Tuning a nanobody against a bacterial nucleotidyltransferase

Our target is a bacterial protein annotated as a nucleotidyltransferase, or possibly one domain of it. The site is mostly helical, a patch of nonpolar side chains with acids and lysines close by.

The target's sequence is: MSSRSWKFRIEDIIEALDRIFHYVKDLNYDGWMKDQKTIDAVIRNLEIIGEAAANVPREIQNLYVDIPWYQMKGMRNILIHEYFGVDNDVLWNTIQKDLPVLKEKLQAVEL

We start from this nanobody: EVQLVESGGGLVQPGGSLRLSCAASGFTFSNYSMGWFRQAPGQEREFVAWILPNGDSTYYSDSAKGRFTISRDNAKNTVYLQMNSLKPEDTGVYFCAKGGLLSADPGSIASWGQGTQVTVSS

Here is the predicted structure of the unmutated complex.
Amino acid sequence: MSSRSWKFRIEDIIEALDRIFHYVKDLNYDGWMKDQKTIDAVIRNLEIIGEAAANVPREIQNLYVDIPWYQMKGMRNILIHEYFGVDNDVLWNTIQKDLPVLKEKLQAVEL
Amino acid sequence: EVQLVESGGGLVQPGGSLRLSCAASGFTFSNYSMGWFRQAPGQEREFVAWILPNGDSTYYSDSAKGRFTISRDNAKNTVYLQMNSLKPEDTGVYFCAKGGLLSADPGSIASWGQGTQVTVSS
């Protein structure tokens, strides 16, 4: 297994996180709830995060146990398979509360 | 208004079992991740178990693995924690938690219940 392959997946996650933060940086909750175009763009990047996480080998995941690998994969599966989508309030909470912590944990990974 | 009401706590001897329940209202339960945290006196709240909206994705703290099982019933807006092989170290107040898709960190929790006391002693 190439060490460069999984490191690119970590970089993909961080890049997708940065795109999400950029998209929402000037929005408050009310603006977010009314901005379907931004919501759709965020959902796409959350799917990218989950897909990239799923492509990190198990042995690497086991080295970084405090990173929520399983939850990122589960998040993608919910977003892809729920035809009504996830509640936009839940997405907002995920962006505001979960994603900054995730980025900090990923930045601690030595690439 | 979001309400999370825990029940099922009590006094139990080491090796015993308890089942905690958390009844939720005031939000679309099936859209949120839910979980359990606990707090011993003088300690910070610590993660116990987490379950994603679909009910199929769960994970546990190291101390809970193999002894505790989280489950949810989306039709009844309820999350459960089955606790087996209880130890004195499990003593504390158990809090139900509502969070986003990735929440396992106390700082990321959107809403908390009021807690239910679990005491494991002989």
């Amino acid at each position: 297994m190439s060490s460069r392959s999984w490191k690119f997946r970590i970089e993909d996650i961080i890049e997708a996180l940065d795109r999400i933060f950029h998209y929402v940086k000037d929005l408050n909750y009310d603006g977010w709830m009314k901005d379907q175009k931004t919501i759709d763009a965020v959902i796409r990047n959350l799917e990218i995060i989950g897909e990239a996480a799923a492509n990190v080998p198990r042995e690497i995941q086991n080295l970084y146990v405090d990173i929520p690998w399983y939850q990122m994969k589960g998040m993608r599966n919910i977003l892809i398979h729920e035809y009504f989508g996830v509640d936009n309030d839940v997405l907002w909470n995920t962006i505001q509360k979960d994603l900054p912590v995730l980025k900090e944990k990923l930045q601690a990974v030595e690439l | 208004e979001v309400q999370l009401v825990e029940s099922g706590g009590g006094l139990v001897q080491p090796g015993g079992s308890l089942r905690l329940s958390c009844a939720a209202s005031g939000f679309t339960f099936s859209n949120y991740s839910m979980g359990w945290f606990r707090q011993a006196p003088g300690q910070e709240r610590e993660f116990v178990a987490w379950i994603l909206p679909n009910g199929d994705s769960t994970y546990y703290s190291d101390s809970a693995k193999g002894r505790f099982t989280i489950s949810r019933d989306n039709a009844k807006n309820t999350v459960y924690l089955q606790m087996n092989s209880l130890k004195p170290e499990d003593t504390g107040v158990y809090f139900c938690a509502k969070g986003g898709l990735l929440s396992a960190d106390p700082g990321s929790i959107a809403s908390w219940g009021q807690g239910t006391q679990v005491t494991v002693s002989s």

All structures and outcomes here come from computation, with nothing measured in the laboratory. Residues are numbered sequentially along each chain, not by an antibody scheme.

At the outset, the binder's CDR1 loop rests against target Asp87 and Val90, and CDR2 against target Tyr70, Gln71, Gly74 and Ile78. From CDR3, Leu101 and Leu102 meet target Met75 and hydrogen-bond through their backbones to target Asp98. Each step modifies the best binder so far, which we call the working design.

We begin with tyrosine in place of Asn31 and asparagine in place of Leu102, which are predicted to leave a far weaker binder. Asn31 lies against target Asp87, and Leu102 nestles among target Gln71, Met72, Met75 and Asp98. The variant cannot be placed reliably, but a small amide is plausibly a poor partner for two methionines.

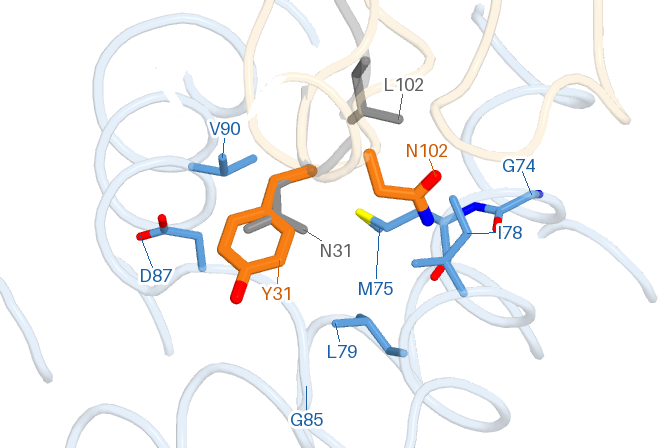
Tyr31 and Asn102 overlaid on the earlier pose near target Asp87 and Met75, with old side chains gray, new ones orange and target residues blue. Each close-up shows one of several predicted models, with close polar atoms joined by dashes; the text counts only contacts that most of the models share.

The variant with arginine in place of Asn31 and aspartate in place of Leu102 is a much weaker binder in the prediction. Again no trustworthy pose emerges. Burying a charge where the leucine sat would probably be costly, though the arginine may share the blame.

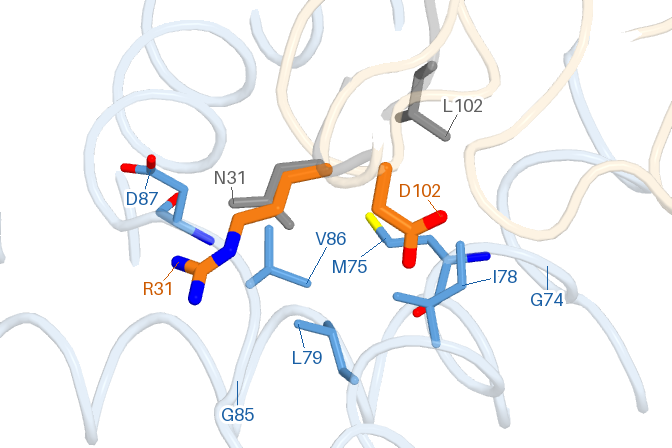
Arg31 and Asp102 overlaid on the earlier pose, near target Met75, Ile78 and Asp87.

In terms of binding, aspartate in place of Ser57 and proline in place of Gly100 are expected to make the nanobody inferior to the working design. Ser57 touches target Tyr70, while Gly100 only grazes the helix around target Asn93. The new arrangement is uncertain; proline may restrict the shape of CDR3.

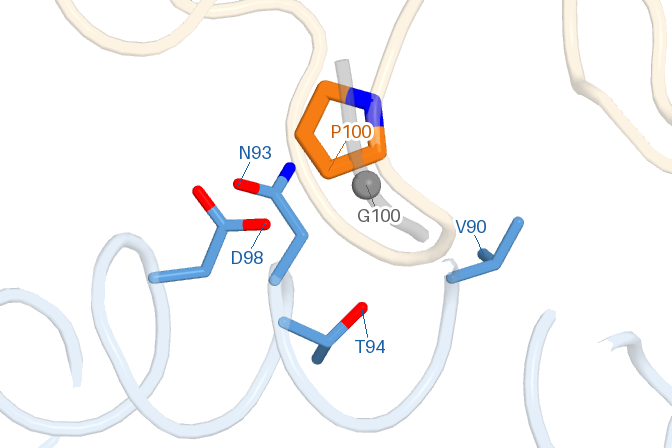
Proline in place of Gly100, beside target Val90, Asn93, Thr94 and Asp98.

Swapping in arginine for Gly107 and aspartate for Ala110 is predicted to give a far stronger binder. Where the glycine hardly reached target Lys97, Arg107 lies on target Val101 and forms a salt bridge with Glu104, despite the target's positive Lys105 nearby. Asp110 makes only glancing contact, so the arginine looks the likelier contributor, although this step cannot separate them. The backbone of binder Gly100 also gains a hydrogen bond to target Asn93. We carry both substitutions forward.

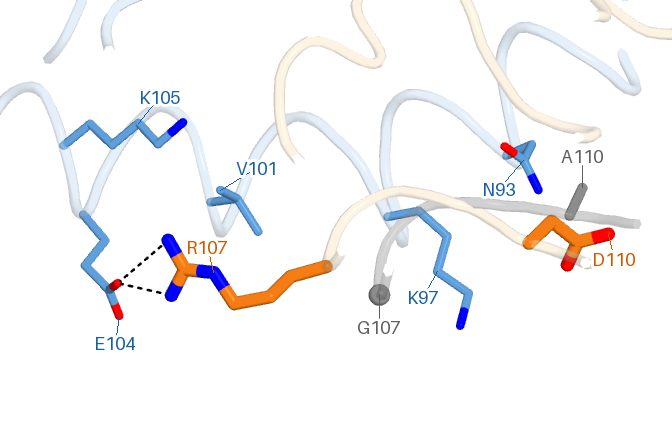
Arg107 and Asp110, with target Asn93, Lys97, Val101, Glu104 and Lys105.

With proline in place of Gly100 and arginine in place of Leu101, the modelled variant binds much more weakly than the working design. We have no dependable pose to inspect. Proline could disturb the new backbone bond to target Asn93, and arginine brings a charge to where leucine met target Met75.

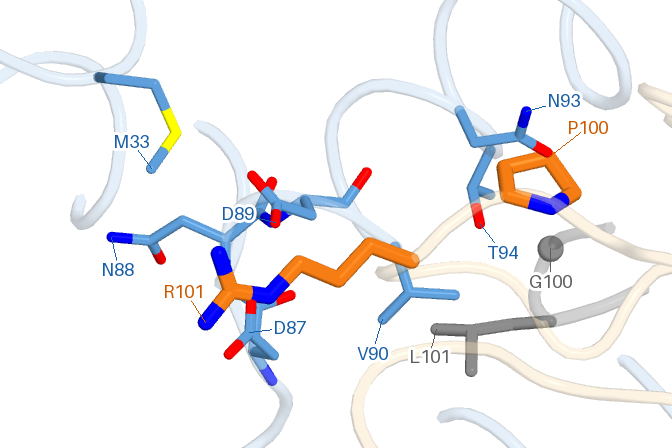
Pro100 and Arg101 overlaid on the earlier pose, near target Val90, Asn93 and Thr94.

For predicted binding, proline in place of Gly100 with glycine in place of Arg107 is far inferior. Pro100 fits against target Asn93, Thr94 and Asp98 but loses the backbone hydrogen bond, and Gly107 gives up target Val101 and Glu104. New contacts elsewhere, including a salt bridge from binder Asp110 to target Lys97, apparently cannot compensate.

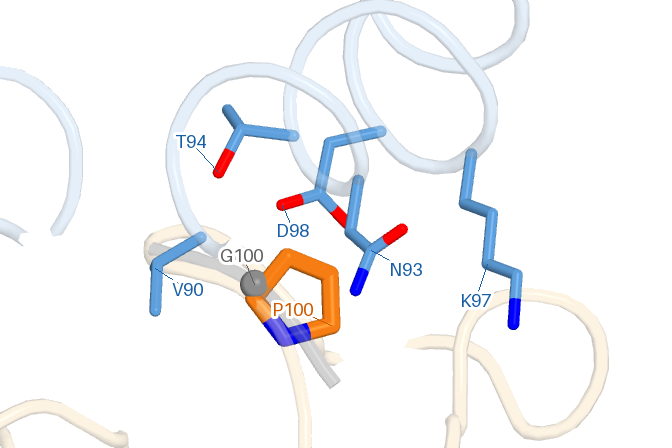
Proline in place of Gly100, among target Asn93, Thr94, Lys97 and Asp98.

Putting tryptophan in place of Leu101 and glutamate in place of Ile109 is expected to weaken binding greatly. The tryptophan reaches more nonpolar surface, touching target Met75, Leu79, Val86, Val90 and Leu91, while Glu109 finds no lasting partner. But the backbone hydrogen bonds from binder positions 100, 101 and 103 all disappear. The large ring seems to win its contacts at the expense of the loop's fit.

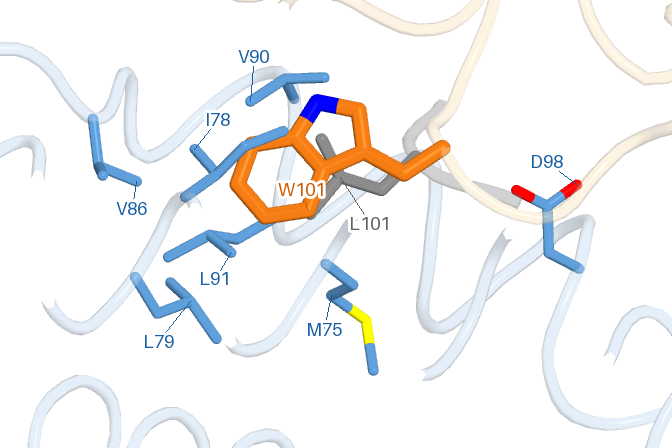
Tryptophan in place of Leu101, with target Met75, Leu79, Val86, Val90 and Leu91.

The variant with glycine in place of Ser103 and aspartate in place of Arg107 is computed to be a stronger binder. Gly103 keeps the backbone bond to target Asp98, whereas Asp107 loses the salt bridge to target Glu104 and only brushes the surface. These contacts do not explain the gain; perhaps glycine lets the loop turn more easily. This becomes the working design.

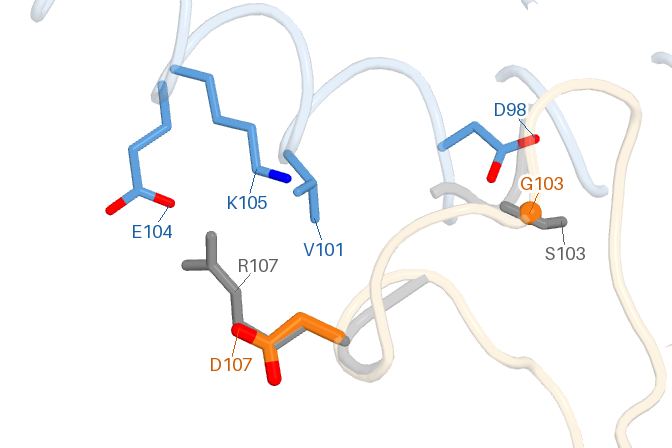
Gly103 and Asp107, with target Asp98, Val101, Glu104 and Lys105.

In modelled binding, isoleucine in place of Leu102 and arginine in place of Ser108 make the nanobody far inferior. Isoleucine keeps target Met75 and Asp98 and picks up Pro68, but loses Gln71, Met72 and the target's own Leu102, suggesting that shape matters here. Arg108 lacks the serine's hydrogen bond to the backbone of target Lys97, and binder Asp105 loses its salt bridge to target Lys105.

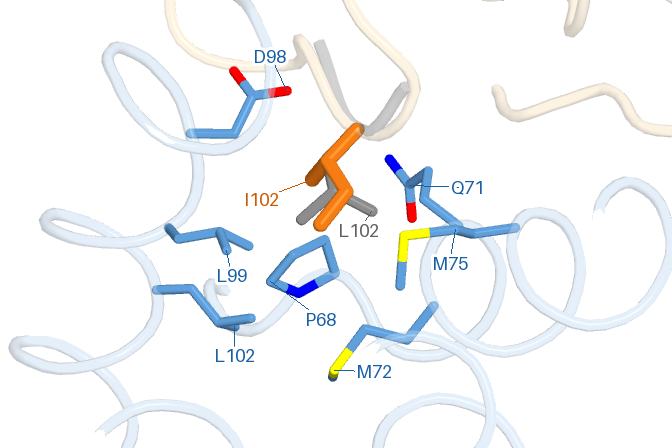
Isoleucine in place of binder Leu102, among target Pro68, Gln71, Met72 and Met75.

Swapping in tryptophan for Asp105 and glutamine for Asp107 is predicted to leave a much weaker binder. Trp105 spreads across the target from Pro68 to Lys105, and Gln107 makes a backbone bond to target Lys97. However, the salt bridge to target Lys105 goes, the nanobody shifts, and binder Tyr32 and Asn54 lose contacts. Bulk in one loop appears to unseat the others.

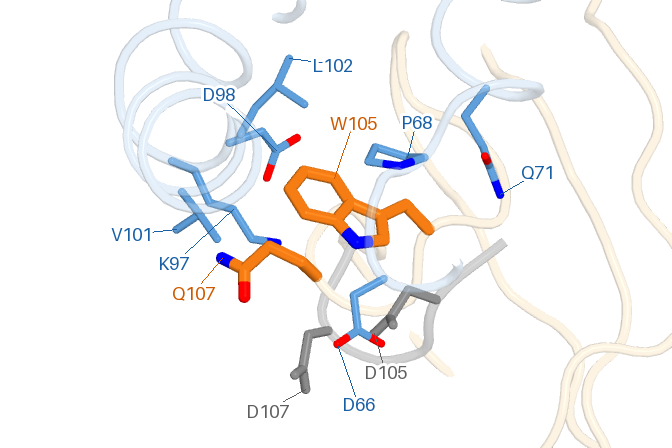
Trp105 and Gln107 near target Pro68, Lys97 and Val101, with the old binder overlaid on the new pose.

The variant with arginine in place of both Ala104 and Asp107 is a stronger predicted binder than the working design. Arg104 settles against target Pro68, which alanine scarcely reached. Arg107 recovers target Val101 and the salt bridge to Glu104, and binder Ser108 adds a hydrogen bond to target Asp98. Arginine's long hydrocarbon stem plausibly suits both nonpolar contacts. We keep both substitutions.

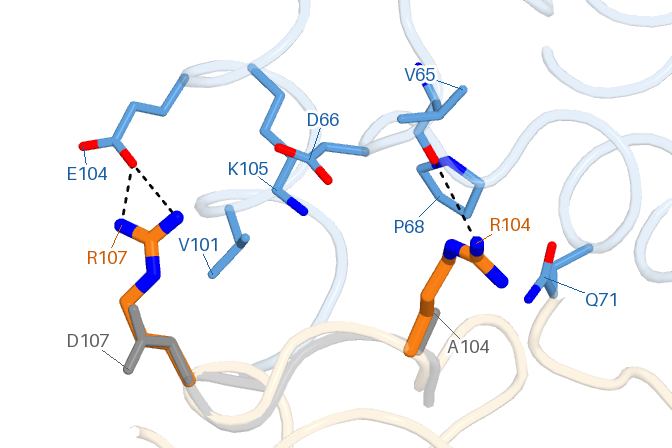
Arg104 and Arg107, with target Pro68, Val101, Glu104 and Lys105.

As for lysine in place of Arg107 with glycine in place of Ser108, the computed binding is far inferior. Lysine keeps the charge but holds no stable contact. Gly108 loses the serine's hydrogen bonds to target Lys97 and Asp98, and binder Gly103 lets go of Asp98 too. Since an earlier working design managed without Arg107, the serine may be the greater loss.

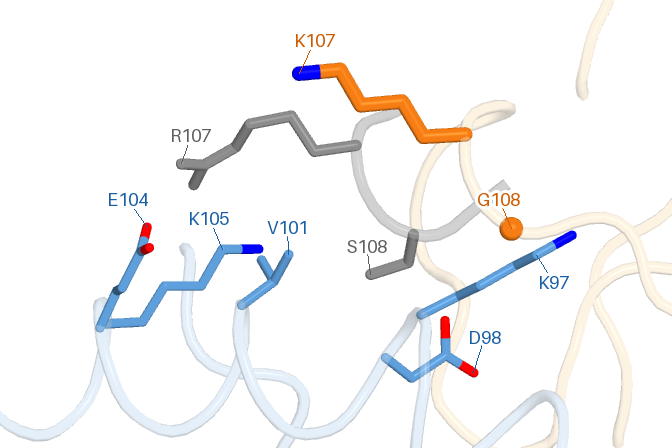
Lys107 and Gly108, near target Lys97, Asp98, Val101 and Glu104.

Putting aspartate in place of both Asn54 and Ser108 is expected to weaken binding. Position 54 trades its hydrogen bond to target Glu82 for contact with target Ile78 and Phe84. Asp108 loses the serine's hydrogen bonds and sets a negative charge beside target Asp98. At both places a donor facing an acid becomes an acid itself, a likely mismatch.

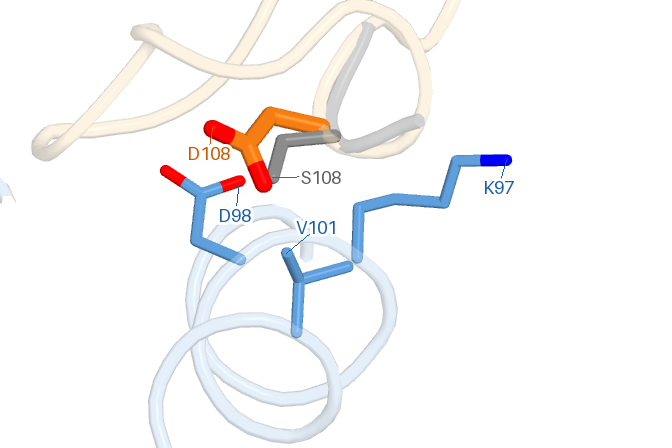
Aspartate in place of Ser108, beside target Lys97, Asp98 and Val101.

The variant with glutamate in place of Leu52 and glycine in place of Arg104 is modelled as a far weaker binder. Its position on the target is unresolved. We can only infer that a carboxylate suits target Ile78 less well than leucine does, and that glycine forfeits the contact with target Pro68.

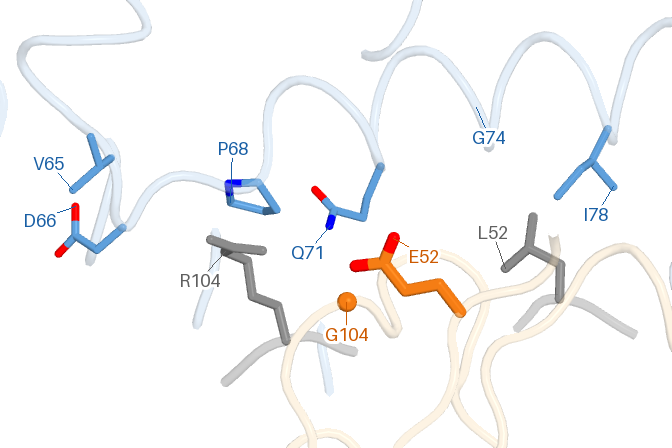
Glu52 and Gly104, with target Pro68, Gln71, Gly74 and Ile78.

In terms of predicted binding, leucine in place of Asn54 and tyrosine in place of Gly100 leave the nanobody far behind the working design. Tyr100 lies along target Val90, Asn93, Thr94 and Lys97, but the backbone bond to Asn93 is gone, and leucine cannot keep the hydrogen bond to target Glu82. Once more, added surface seems a poor exchange for well-placed polar contacts.

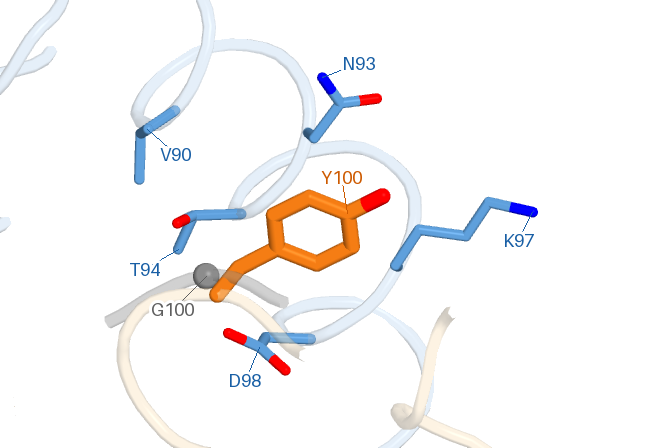
Tyrosine in place of Gly100, along target Val90, Asn93, Thr94 and Lys97.

Swapping in tyrosine for Leu102 and tryptophan for Gly103 is computed to weaken binding severely. Both original residues hold target Asp98 through their backbones, with the leucine tucked against the target's methionines. No convincing pose results, and two aromatic rings may simply be too large for this close approach.

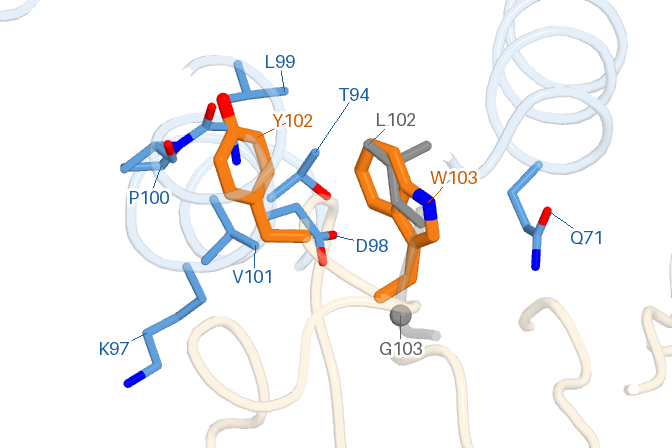
Tyr102 and Trp103 overlaid on the earlier pose, near target Gln71, Asp98 and Val101.

With arginine in place of Gly100 and valine in place of Leu101, the variant is expected to be a much weaker binder. In the working design this stretch of backbone bonds to target Asn93, Thr94 and Asp98, and the leucine spans target Met75 and Val90. Lacking a reliable structure, we can only suspect that arginine crowds the helix or valine falls short.

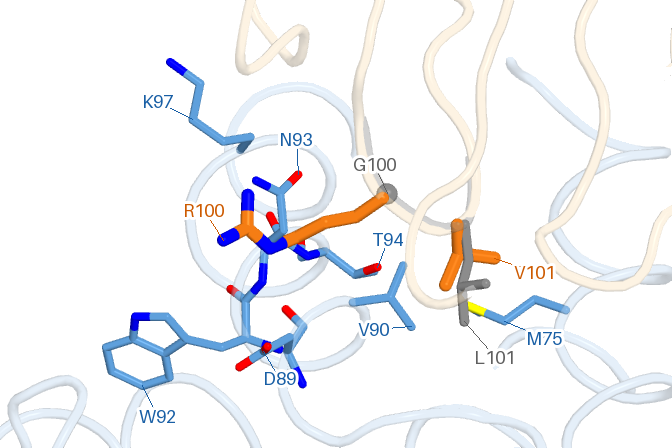
Arg100 and Val101 overlaid on the earlier pose, near target Met75, Val90 and Asn93.

For binding the target, isoleucine in place of Leu102 with threonine in place of Ser108 is predicted to be far inferior. Both substitutions look mild, yet the complex cannot be modelled with confidence. Each adds a branch next to the backbone, which might upset the fit against target Met72 and Met75 or the hydrogen bonds to target Lys97 and Asp98.

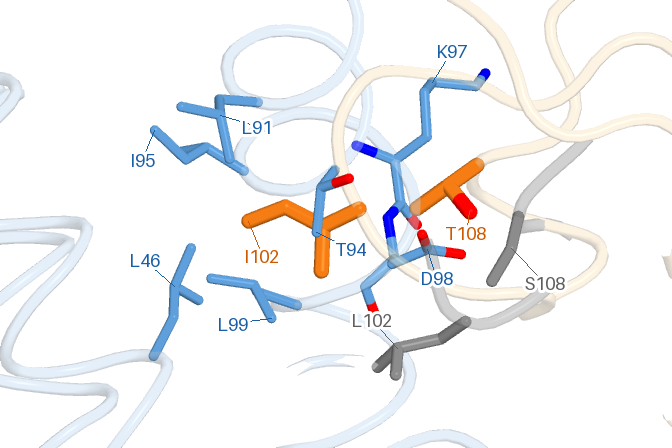
Ile102 and Thr108 overlaid on the earlier pose, near target Thr94, Lys97 and Asp98.

Putting lysine in place of Tyr32 and valine in place of Leu101 is expected to leave a far weaker binder. The tyrosine rests on target Asp89 and Asn93, and the leucine on target Met75 and Val90. Lysine could in principle pair with that aspartate, but there is no credible pose to show it. Losing the ring or shortening the leucine could each be responsible.

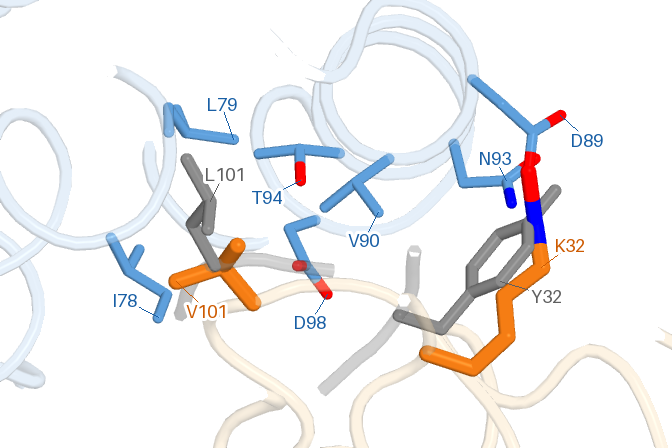
Lys32 and Val101, with target Ile78, Asp89, Val90 and Asn93.

The best design overall is therefore the one from the step that introduces two arginines. It differs from the start by Gly103, Arg104, Arg107 and Asp110, is predicted to bind far better, and has a confidently modelled interface.

Its sequence is: EVQLVESGGGLVQPGGSLRLSCAASGFTFSNYSMGWFRQAPGQEREFVAWILPNGDSTYYSDSAKGRFTISRDNAKNTVYLQMNSLKPEDTGVYFCAKGGLLGRDPRSIDSWGQGTQVTVSS

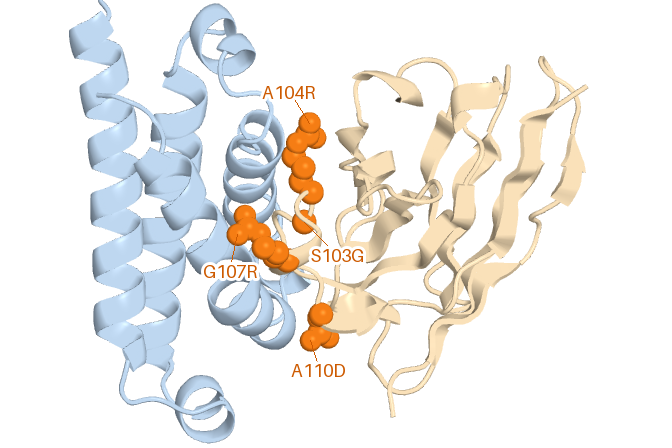
The final complex, with the target pale blue, the binder pale orange and the side chains that differ from the start as orange spheres.

So what does this target want? Because the substitutions come in pairs, the lesson for any single position is an inference. The predictions favor an interface carried by CDR3, with leucines at binder positions 101 and 102 on the patch around target Met75, and glycines at 100 and 103 on either side. This stretch of backbone hydrogen-bonds to target Asn93, Thr94 and Asp98, supported by a small donor, serine, at binder position 108.

Around that core, they favor binder Arg104 on target Pro68, binder Asp105 paired with target Lys105, and binder Asp110 beside target Asn93. Arginine at 107 reaches target Val101 and Glu104, although aspartate there also appears in an improved design. In the other loops, they favor keeping aromatic Tyr32 against target Asp89 and Asn93, nonpolar Leu52 on target Ile78, and the Asn54 amide facing target Glu82.

They disfavor charged, polar, aromatic or beta-branched replacements for the two central leucines, proline or bulk at binder position 100, and acids facing the target's acids. Above all, they disfavor large side chains that gain surface by giving up hydrogen bonds.